Mutating a nanobody against a Sphingobium PqqD family protein

The target is an HPr-rel-A system PqqD family protein from Sphingobium, or possibly one domain of it. The binder is a 122-residue nanobody.

Target sequence: MERDAIAACALDGMTLLYHRASGQTHMVISPVPEILDALDETRPASPADIHRHMSQRYELGDAAEAVALIGAHLAELAGLGLVRGL

Starting nanobody: QVQLQESGGGLVQAGGSLRLSCAASGTIPSLNVMGWYRQAPGKEREFVATIAFIGLRKYADSVKGRFTISRDNAKNTVYLQMNSLKPEDTAVYYCAVLEQESIASNRITVYWGQGTQVTVSS

Predicted starting complex, target first:
Amino acid sequence: MERDAIAACALDGMTLLYHRASGQTHMVISPVPEILDALDETRPASPADIHRHMSQRYELGDAAEAVALIGAHLAELAGLGLVRGL
Amino acid sequence: QVQLQESGGGLVQAGGSLRLSCAASGTIPSLNVMGWYRQAPGKEREFVATIAFIGLRKYADSVKGRFTISRDNAKNTVYLQMNSLKPEDTAVYYCAVLEQESIASNRITVYWGQGTQVTVSS
């Protein structure tokens, strides 16, 4: 998975994402911005790779649950065209 | 609709500790962030700490190393352990819950507690 061209702006615990290709704007909360940042740094990346990278910077809960949630968020992002499968 | 029940505020001497709790009623989506913000007299509300459902924690620089945020997902309850308190930590502390049904919705719902006073005397 890799991130498409998105401009991001943080607003008091929220992140505004502007997707350049679609012209759409999305408001998101943690952990979505952090997943997107990890995709930029670990491409191409599986949910497990993303989890491992994020764990270096953040305290996360149970590993198996976190990997599953990252995968679910990636699938939704892919359906919106914000990330691309490889 | 989510309702928030806060507890744990009060008066403490500098160097002391307090633990704040906030329980959220009802069912909330797994894409949610719980946290604490504070507002001192004459200042804008400021970020203190947040914790996402996945367990990802964030802290304001002014509280790192002194405050610890945690949550119990089964109870939808967030906690803030405040150690080594300073007079500048004096503020009304607000529990907040940010939730999002899906990324595709352009709707984040924010719920605020009524606030609990924390006063740190020198």

The site spans strand residues M14, M27 and V28, a loop from I29 to P31, another from Y58 to G61, and helical residues including E34, L69, H73, E76 and L80. At the start, the nanobody's CDR1 lies against target I29, CDR2 reaches from P31 to the Y58 loop, and CDR3 covers the strands and the helix around E76. Numbering runs sequentially along each chain, with no antibody scheme applied.

Every structure and outcome here comes from a prediction model, and none is a laboratory measurement. Each variant is made from the running best and compared with it.

1. The first variant makes E99Q in CDR3, and predicted affinity is essentially unchanged. Glutamate only grazes target I29, as does the glutamine that replaces it, so the charge seems to matter little here. Binder N106 picks up a contact with target H26 to no evident benefit. The starting design remains the running best.

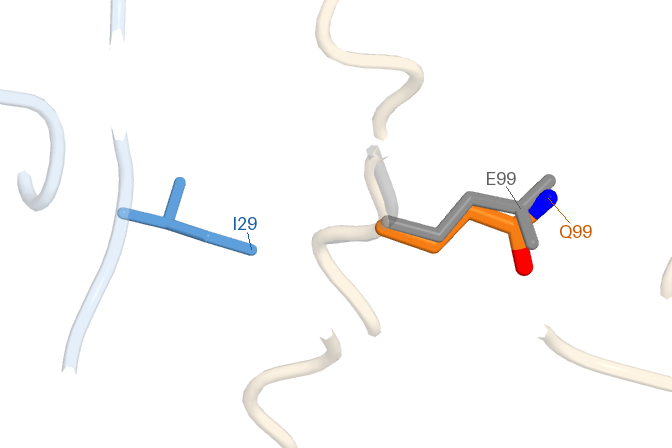
E99Q beside target I29, with the old side chain in gray, the new one in orange and target residues in blue. Here and below, any dashes link polar atoms that lie close in one sampled model; the text follows the consensus of the predictions, so the two can differ.

2. With S102F, also in CDR3, the nanobody is about as likely to bind, by the model. Serine sits at the fringe of target E76, and the much larger phenylalanine gets no more involved. The ring apparently finds nothing to bury itself against, and it is not kept.

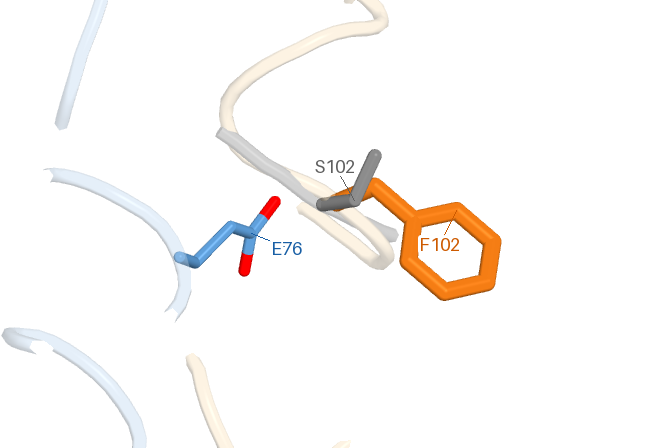
S102F near target E76.

3. F53N, in CDR2, gives higher predicted affinity. Phenylalanine rests against target L69. Asparagine keeps that contact, adds P31 and hydrogen-bonds to H73. Nearby, binder L31 gains target V32, binder A52 gains target P31, and the nanobody's framework N73 bonds to target E65. A compact amide plausibly lets the loop settle in while giving the histidine a polar partner. This becomes the running best.

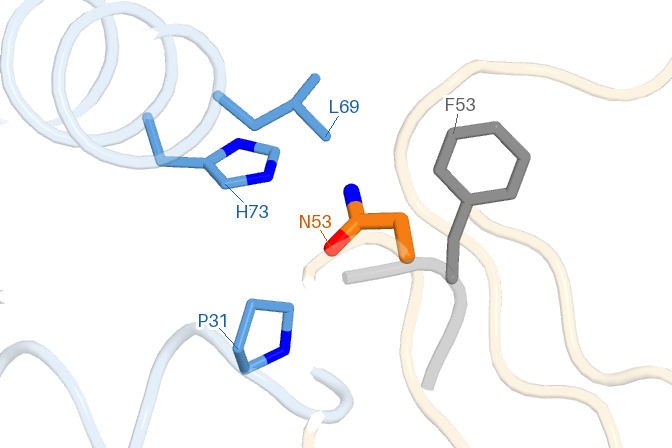
F53N with target P31, L69 and H73.

4. Next come K58R in CDR2, and L98K and N106Q in CDR3. The model finds this variant more likely to bind. Arginine preserves the lysine's salt bridge to target E34. Position 98 trades a hydrophobic contact with target I29 for a hydrogen bond to the backbone of D12. Q106 still bonds to the target backbone at T25 but lets go of M27 and H26, while binder I103 gains target H73. The credit cannot be divided, and all three mutations enter the running best.

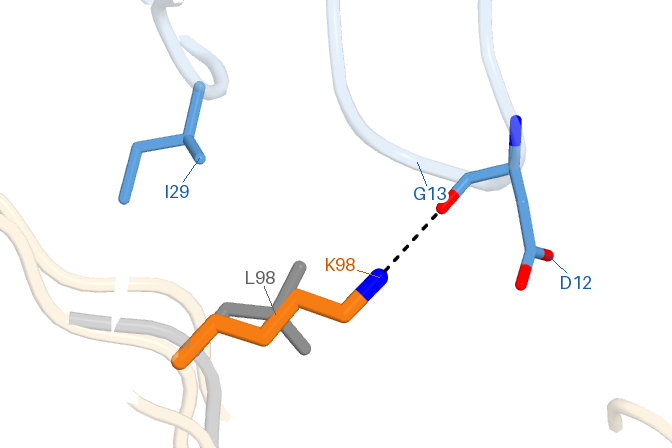
L98K with target D12, G13 and I29.

5. Combining L56I in CDR2 with K98L and A104F in CDR3 leaves predicted affinity far lower. I56 holds on to target E34 and Y58 but exchanges L60 for P31. Leucine at 98 cannot make the bond to target D12 and only skims I29. F104 lies along target E76, G79 and L80, without the alanine's backbone bond to E76. Binder R58 also loses its salt bridge. The missing polar contacts may explain the drop, though no single mutation can be blamed, and none is kept.

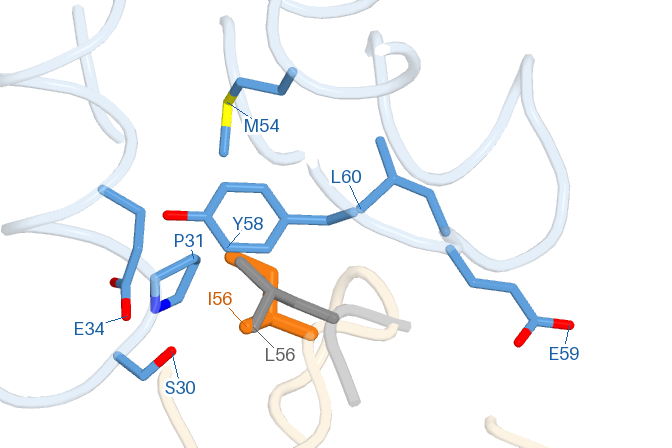
L56I among target residues including P31, E34, Y58 and L60.

6. Predicted affinity holds roughly level with Q100I in CDR3. Glutamine hydrogen-bonds to the target backbone at M27 and I29, whereas isoleucine makes nonpolar contact with V28 and I29. Binder I103 gains target H26 and V28 but leaves H73, and binder A104 leaves target L80. Hydrophobic packing seems to make up for the lost bonds. Q100 stays.

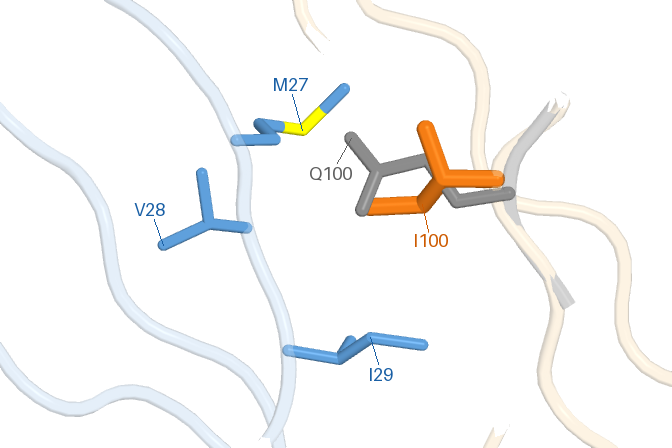
Q100I against target M27, V28 and I29.

7. G55P, in CDR2, makes the nanobody much less likely to bind, by the model. Glycine lightly brushes target E59, L60 and G61. Proline presses on G61, but binder L31 loses target V32 and H73, and binder N53 loses target L69. Proline's ring restricts the backbone, which may distort the loop and disturb its neighbours. The mutation is dropped.

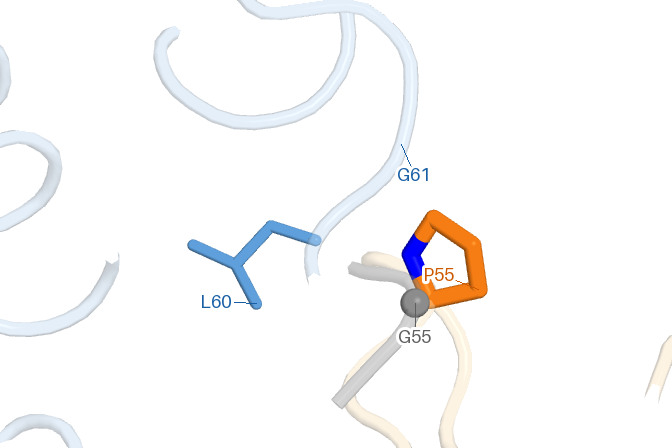
G55P next to target L60 and G61.

8. Back in CDR3, Q100Y lowers predicted affinity. Tyrosine gives up the glutamine's bonds to the target backbone and leans on V28 and I29. Isoleucine does the same at no real cost, so the ring's bulk is the likelier problem. Binder N53, I103 and A104 lose target P31, H73 and L80 respectively. The running best is unchanged.

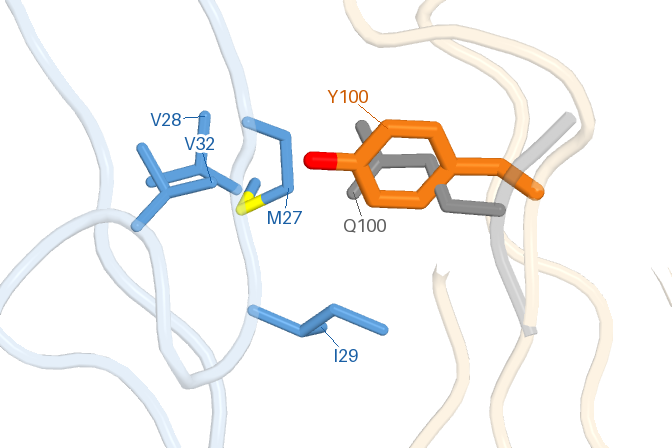
Q100Y with target M27, V28, I29 and V32.

9. For G55L in CDR2, the model sees little difference in the likelihood of binding. Leucine meets target G61 more firmly than glycine does, while binder N53 slips off target P31 and binder A104 off E76 and L80. There is evidently room for a side chain, which suggests that proline's trouble is its backbone constraint. G55 is retained.

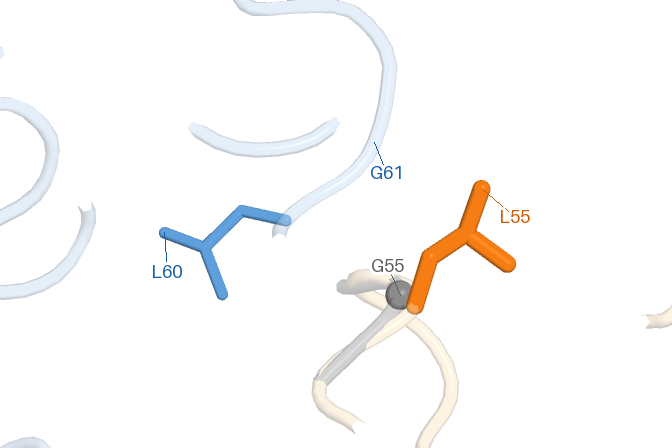
G55L next to target L60 and G61.

10. The CDR2 mutation R57W comes out less likely to bind, by the model. Arginine lies against target E59, and their backbones share a hydrogen bond. Tryptophan covers E59 and L60, and the backbone bond passes to binder L56, which also gains target P31 and M54. Binder A52 loses target P31. Removing a positive charge beside a glutamate may outweigh the added packing, so far as the contacts allow a guess. R57 stays.

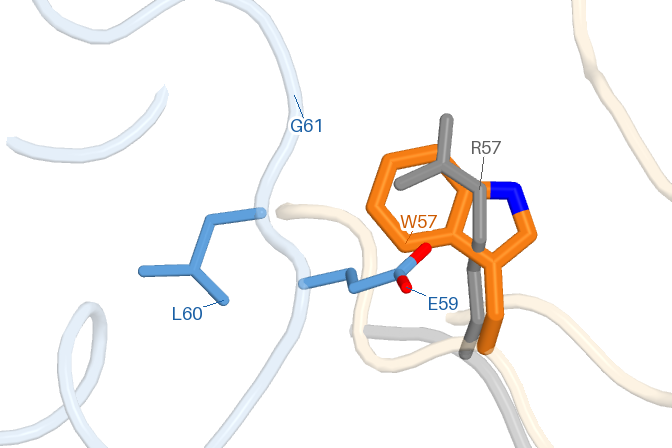
R57W along target E59, L60 and G61.

11. Predicted affinity falls sharply with I54M in CDR2. Isoleucine nestles among target P31, L60, A66 and L69, with its backbone bonded to that of G61. Methionine keeps all this and also reaches the target's own M54 and I70. However, binder N53 loses target P31 and its bond to H73, and framework N73 parts from target E65. The longer chain may fill the pocket at the expense of the loop's seating. It is discarded.

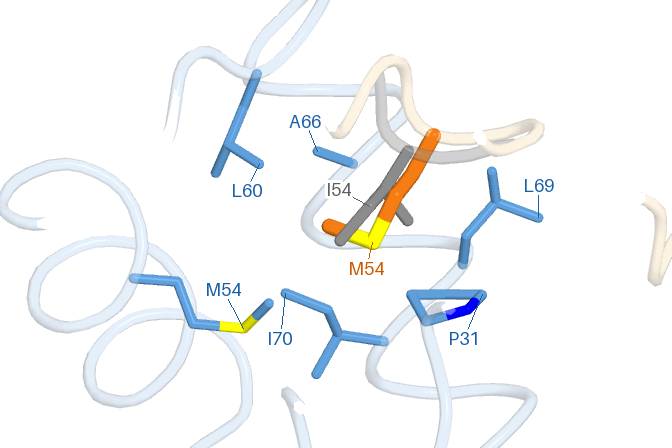
Binder I54M among target P31, M54, L60, A66, L69 and I70.

12. S105P, in CDR3, makes binding less likely, by the model. Serine has only a glancing contact with target M27, and proline has no consistent partner, so the effect is probably indirect. Binder I103 gains target H26 and V28 but loses H73, Q106 gains target H26, and A104 loses its backbone bond to target E76. Proline may stiffen the loop in a less suitable shape. Serine is kept.

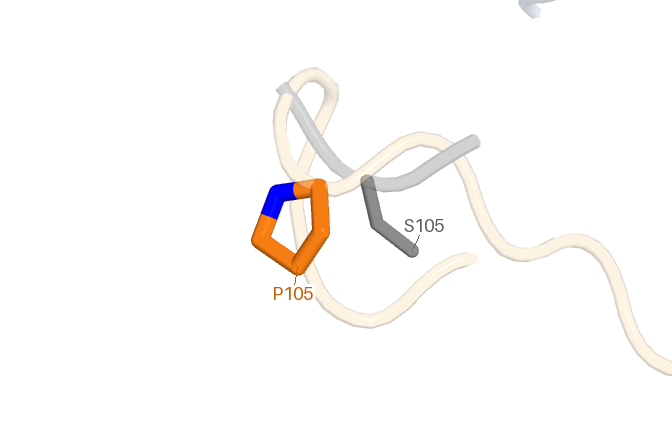
S105P, with no target residue near enough to be drawn.

13. Three CDR2 mutations arrive together, I54Y, L56R and R57D, and predicted affinity is far lower. The nanobody sits differently on the target. Y54 touches target P31, L60 and L69 but loses A66 and the backbone bond to G61. R56 forms salt bridges to target E34 and D37 while abandoning Y58 and L60. D57 loses hold of target E59, as like charges might. In CDR1, L31 leaves target I29 and V32 for P31 and L69. The new salt bridges apparently cannot repay this disruption, and the whole set is dropped.

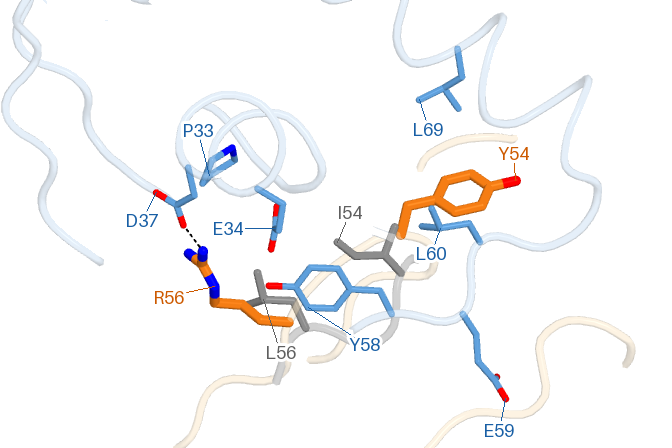
I54Y and L56R, with the old binder overlaid on the new pose, near target E34, D37, Y58, L60 and L69.

14. With I54T in CDR2, predicted affinity is lower. Threonine keeps target P31, A66, L69 and the backbone bond to G61, but no longer reaches L60. It is branched like isoleucine, yet smaller and polar, so it probably underfills this greasy pocket. I54 remains.

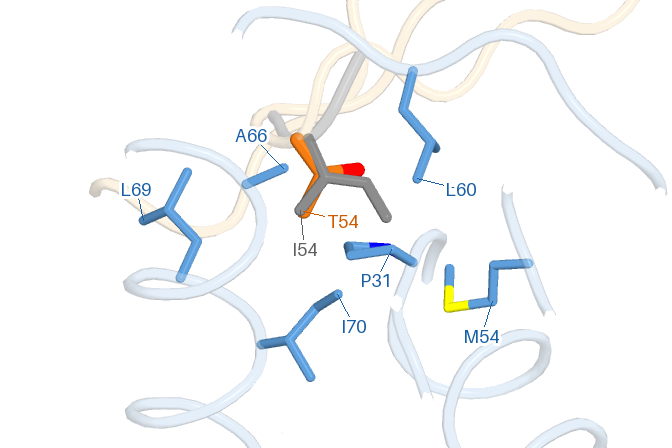
I54T in the pocket lined by target P31, M54, L60, A66, L69 and I70.

15. K98R, in CDR3, is more likely to bind, by the model. Lysine's hydrogen bond to the backbone of target D12 gives way to arginine lying against G13, and binder A104 loses its backbone bond to target E76. These contacts do not explain the gain. Arginine's broad, charged tip may suit the loop beside the acidic D12, though no salt bridge appears. This variant becomes the running best.

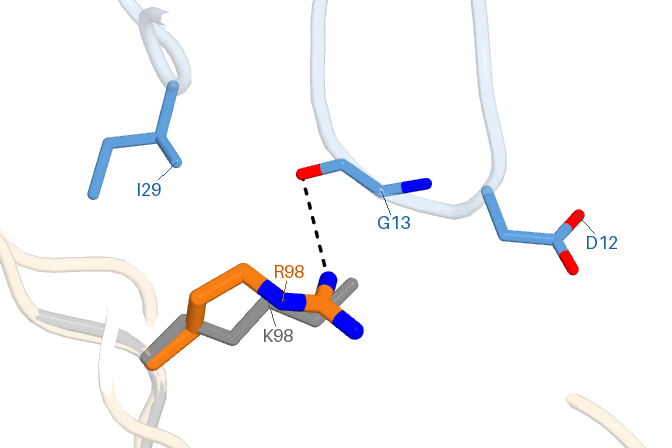
K98R with target D12, G13 and I29.

16. At the same position, R98I brings a large drop in predicted affinity. Isoleucine leaves target G13 for I29, and binder A104 regains its bond to target E76. Like the leucine variants, this one lacks a long, positively charged side chain facing the target's D12 loop, and packing on I29 seems a poor substitute. R98 is retained.

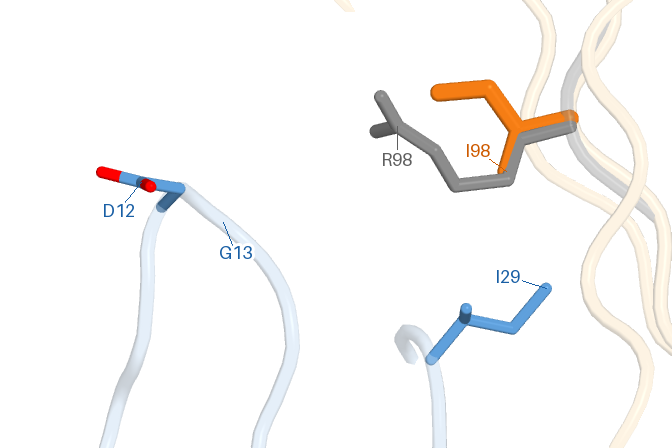
R98I with target D12, G13 and I29.

17. N53R and L56V in CDR2, together with I103T in CDR3, leave the nanobody far less likely to bind, by the model. R53 forms a salt bridge to target E65 but gives up P31, L69 and H73, and framework N73 loses its own bond to E65. The shorter V56 misses target L60. T103 hydrogen-bonds to target E76 but loses the isoleucine's contacts with V32, H73, L77 and L80. Lost hydrophobic packing is a plausible cause, though the mutations cannot be judged separately. None is carried forward.

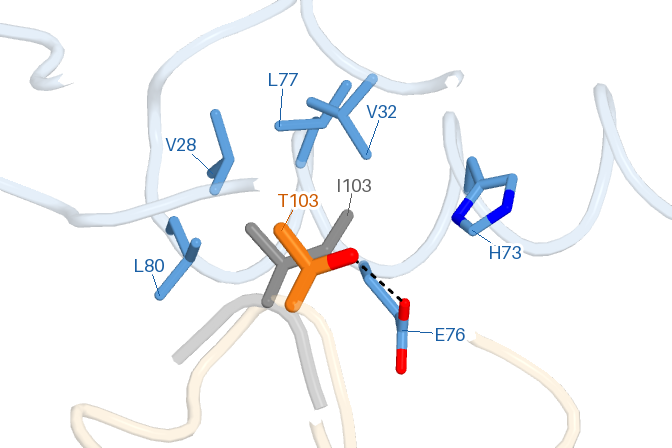
I103T with target V28, V32, H73, E76, L77 and L80.

The best design overall is variant 15, which differs from the start by F53N, K58R, L98R and N106Q. Its predicted affinity is far higher than the starting nanobody's, and the model is confident in its interface.

Final nanobody: QVQLQESGGGLVQAGGSLRLSCAASGTIPSLNVMGWYRQAPGKEREFVATIANIGLRRYADSVKGRFTISRDNAKNTVYLQMNSLKPEDTAVYYCAVREQESIASQRITVYWGQGTQVTVSS

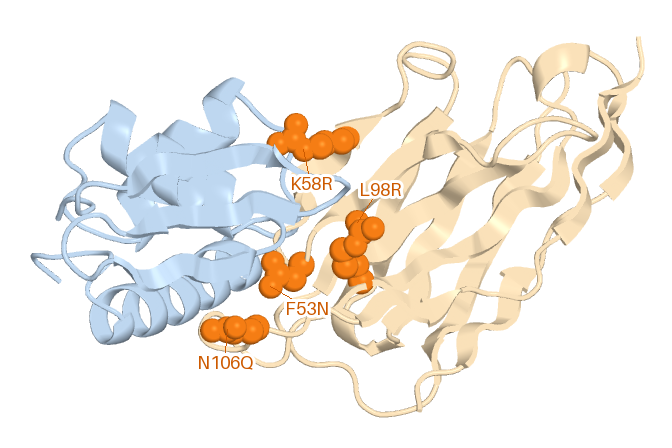
The final complex, with the target in pale blue, the binder in pale orange and side chains that differ from the start as orange spheres.

The predictions favor aliphatic side chains in the target's hydrophobic patches. Binder I54 fits among target P31, L60, A66, L69 and I70, and does better than methionine or threonine. Binder I103 covers target V32, L77 and L80, and L56 meets target Y58 and L60, although both are changed only alongside other mutations. Binder L31, V33 and I108 surround target I29 and go untested.

Around that core, the model prefers asparagine at binder 53, bonded to target H73, and arginine at 98, beside target D12 and G13. It also favors keeping R57 near target E59, while a basic residue at 58 pairs with target E34. Binder position 100 accepts glutamine or isoleucine, and the changes at 99 and 102 make little difference.

The predictions argue against proline at binder 55 or 105, large rings at 57 or 100, and a hydrophobic residue at 98. They also discourage trading established packing for new salt bridges, since extra contacts seem to help only when the rest of the interface stays seated.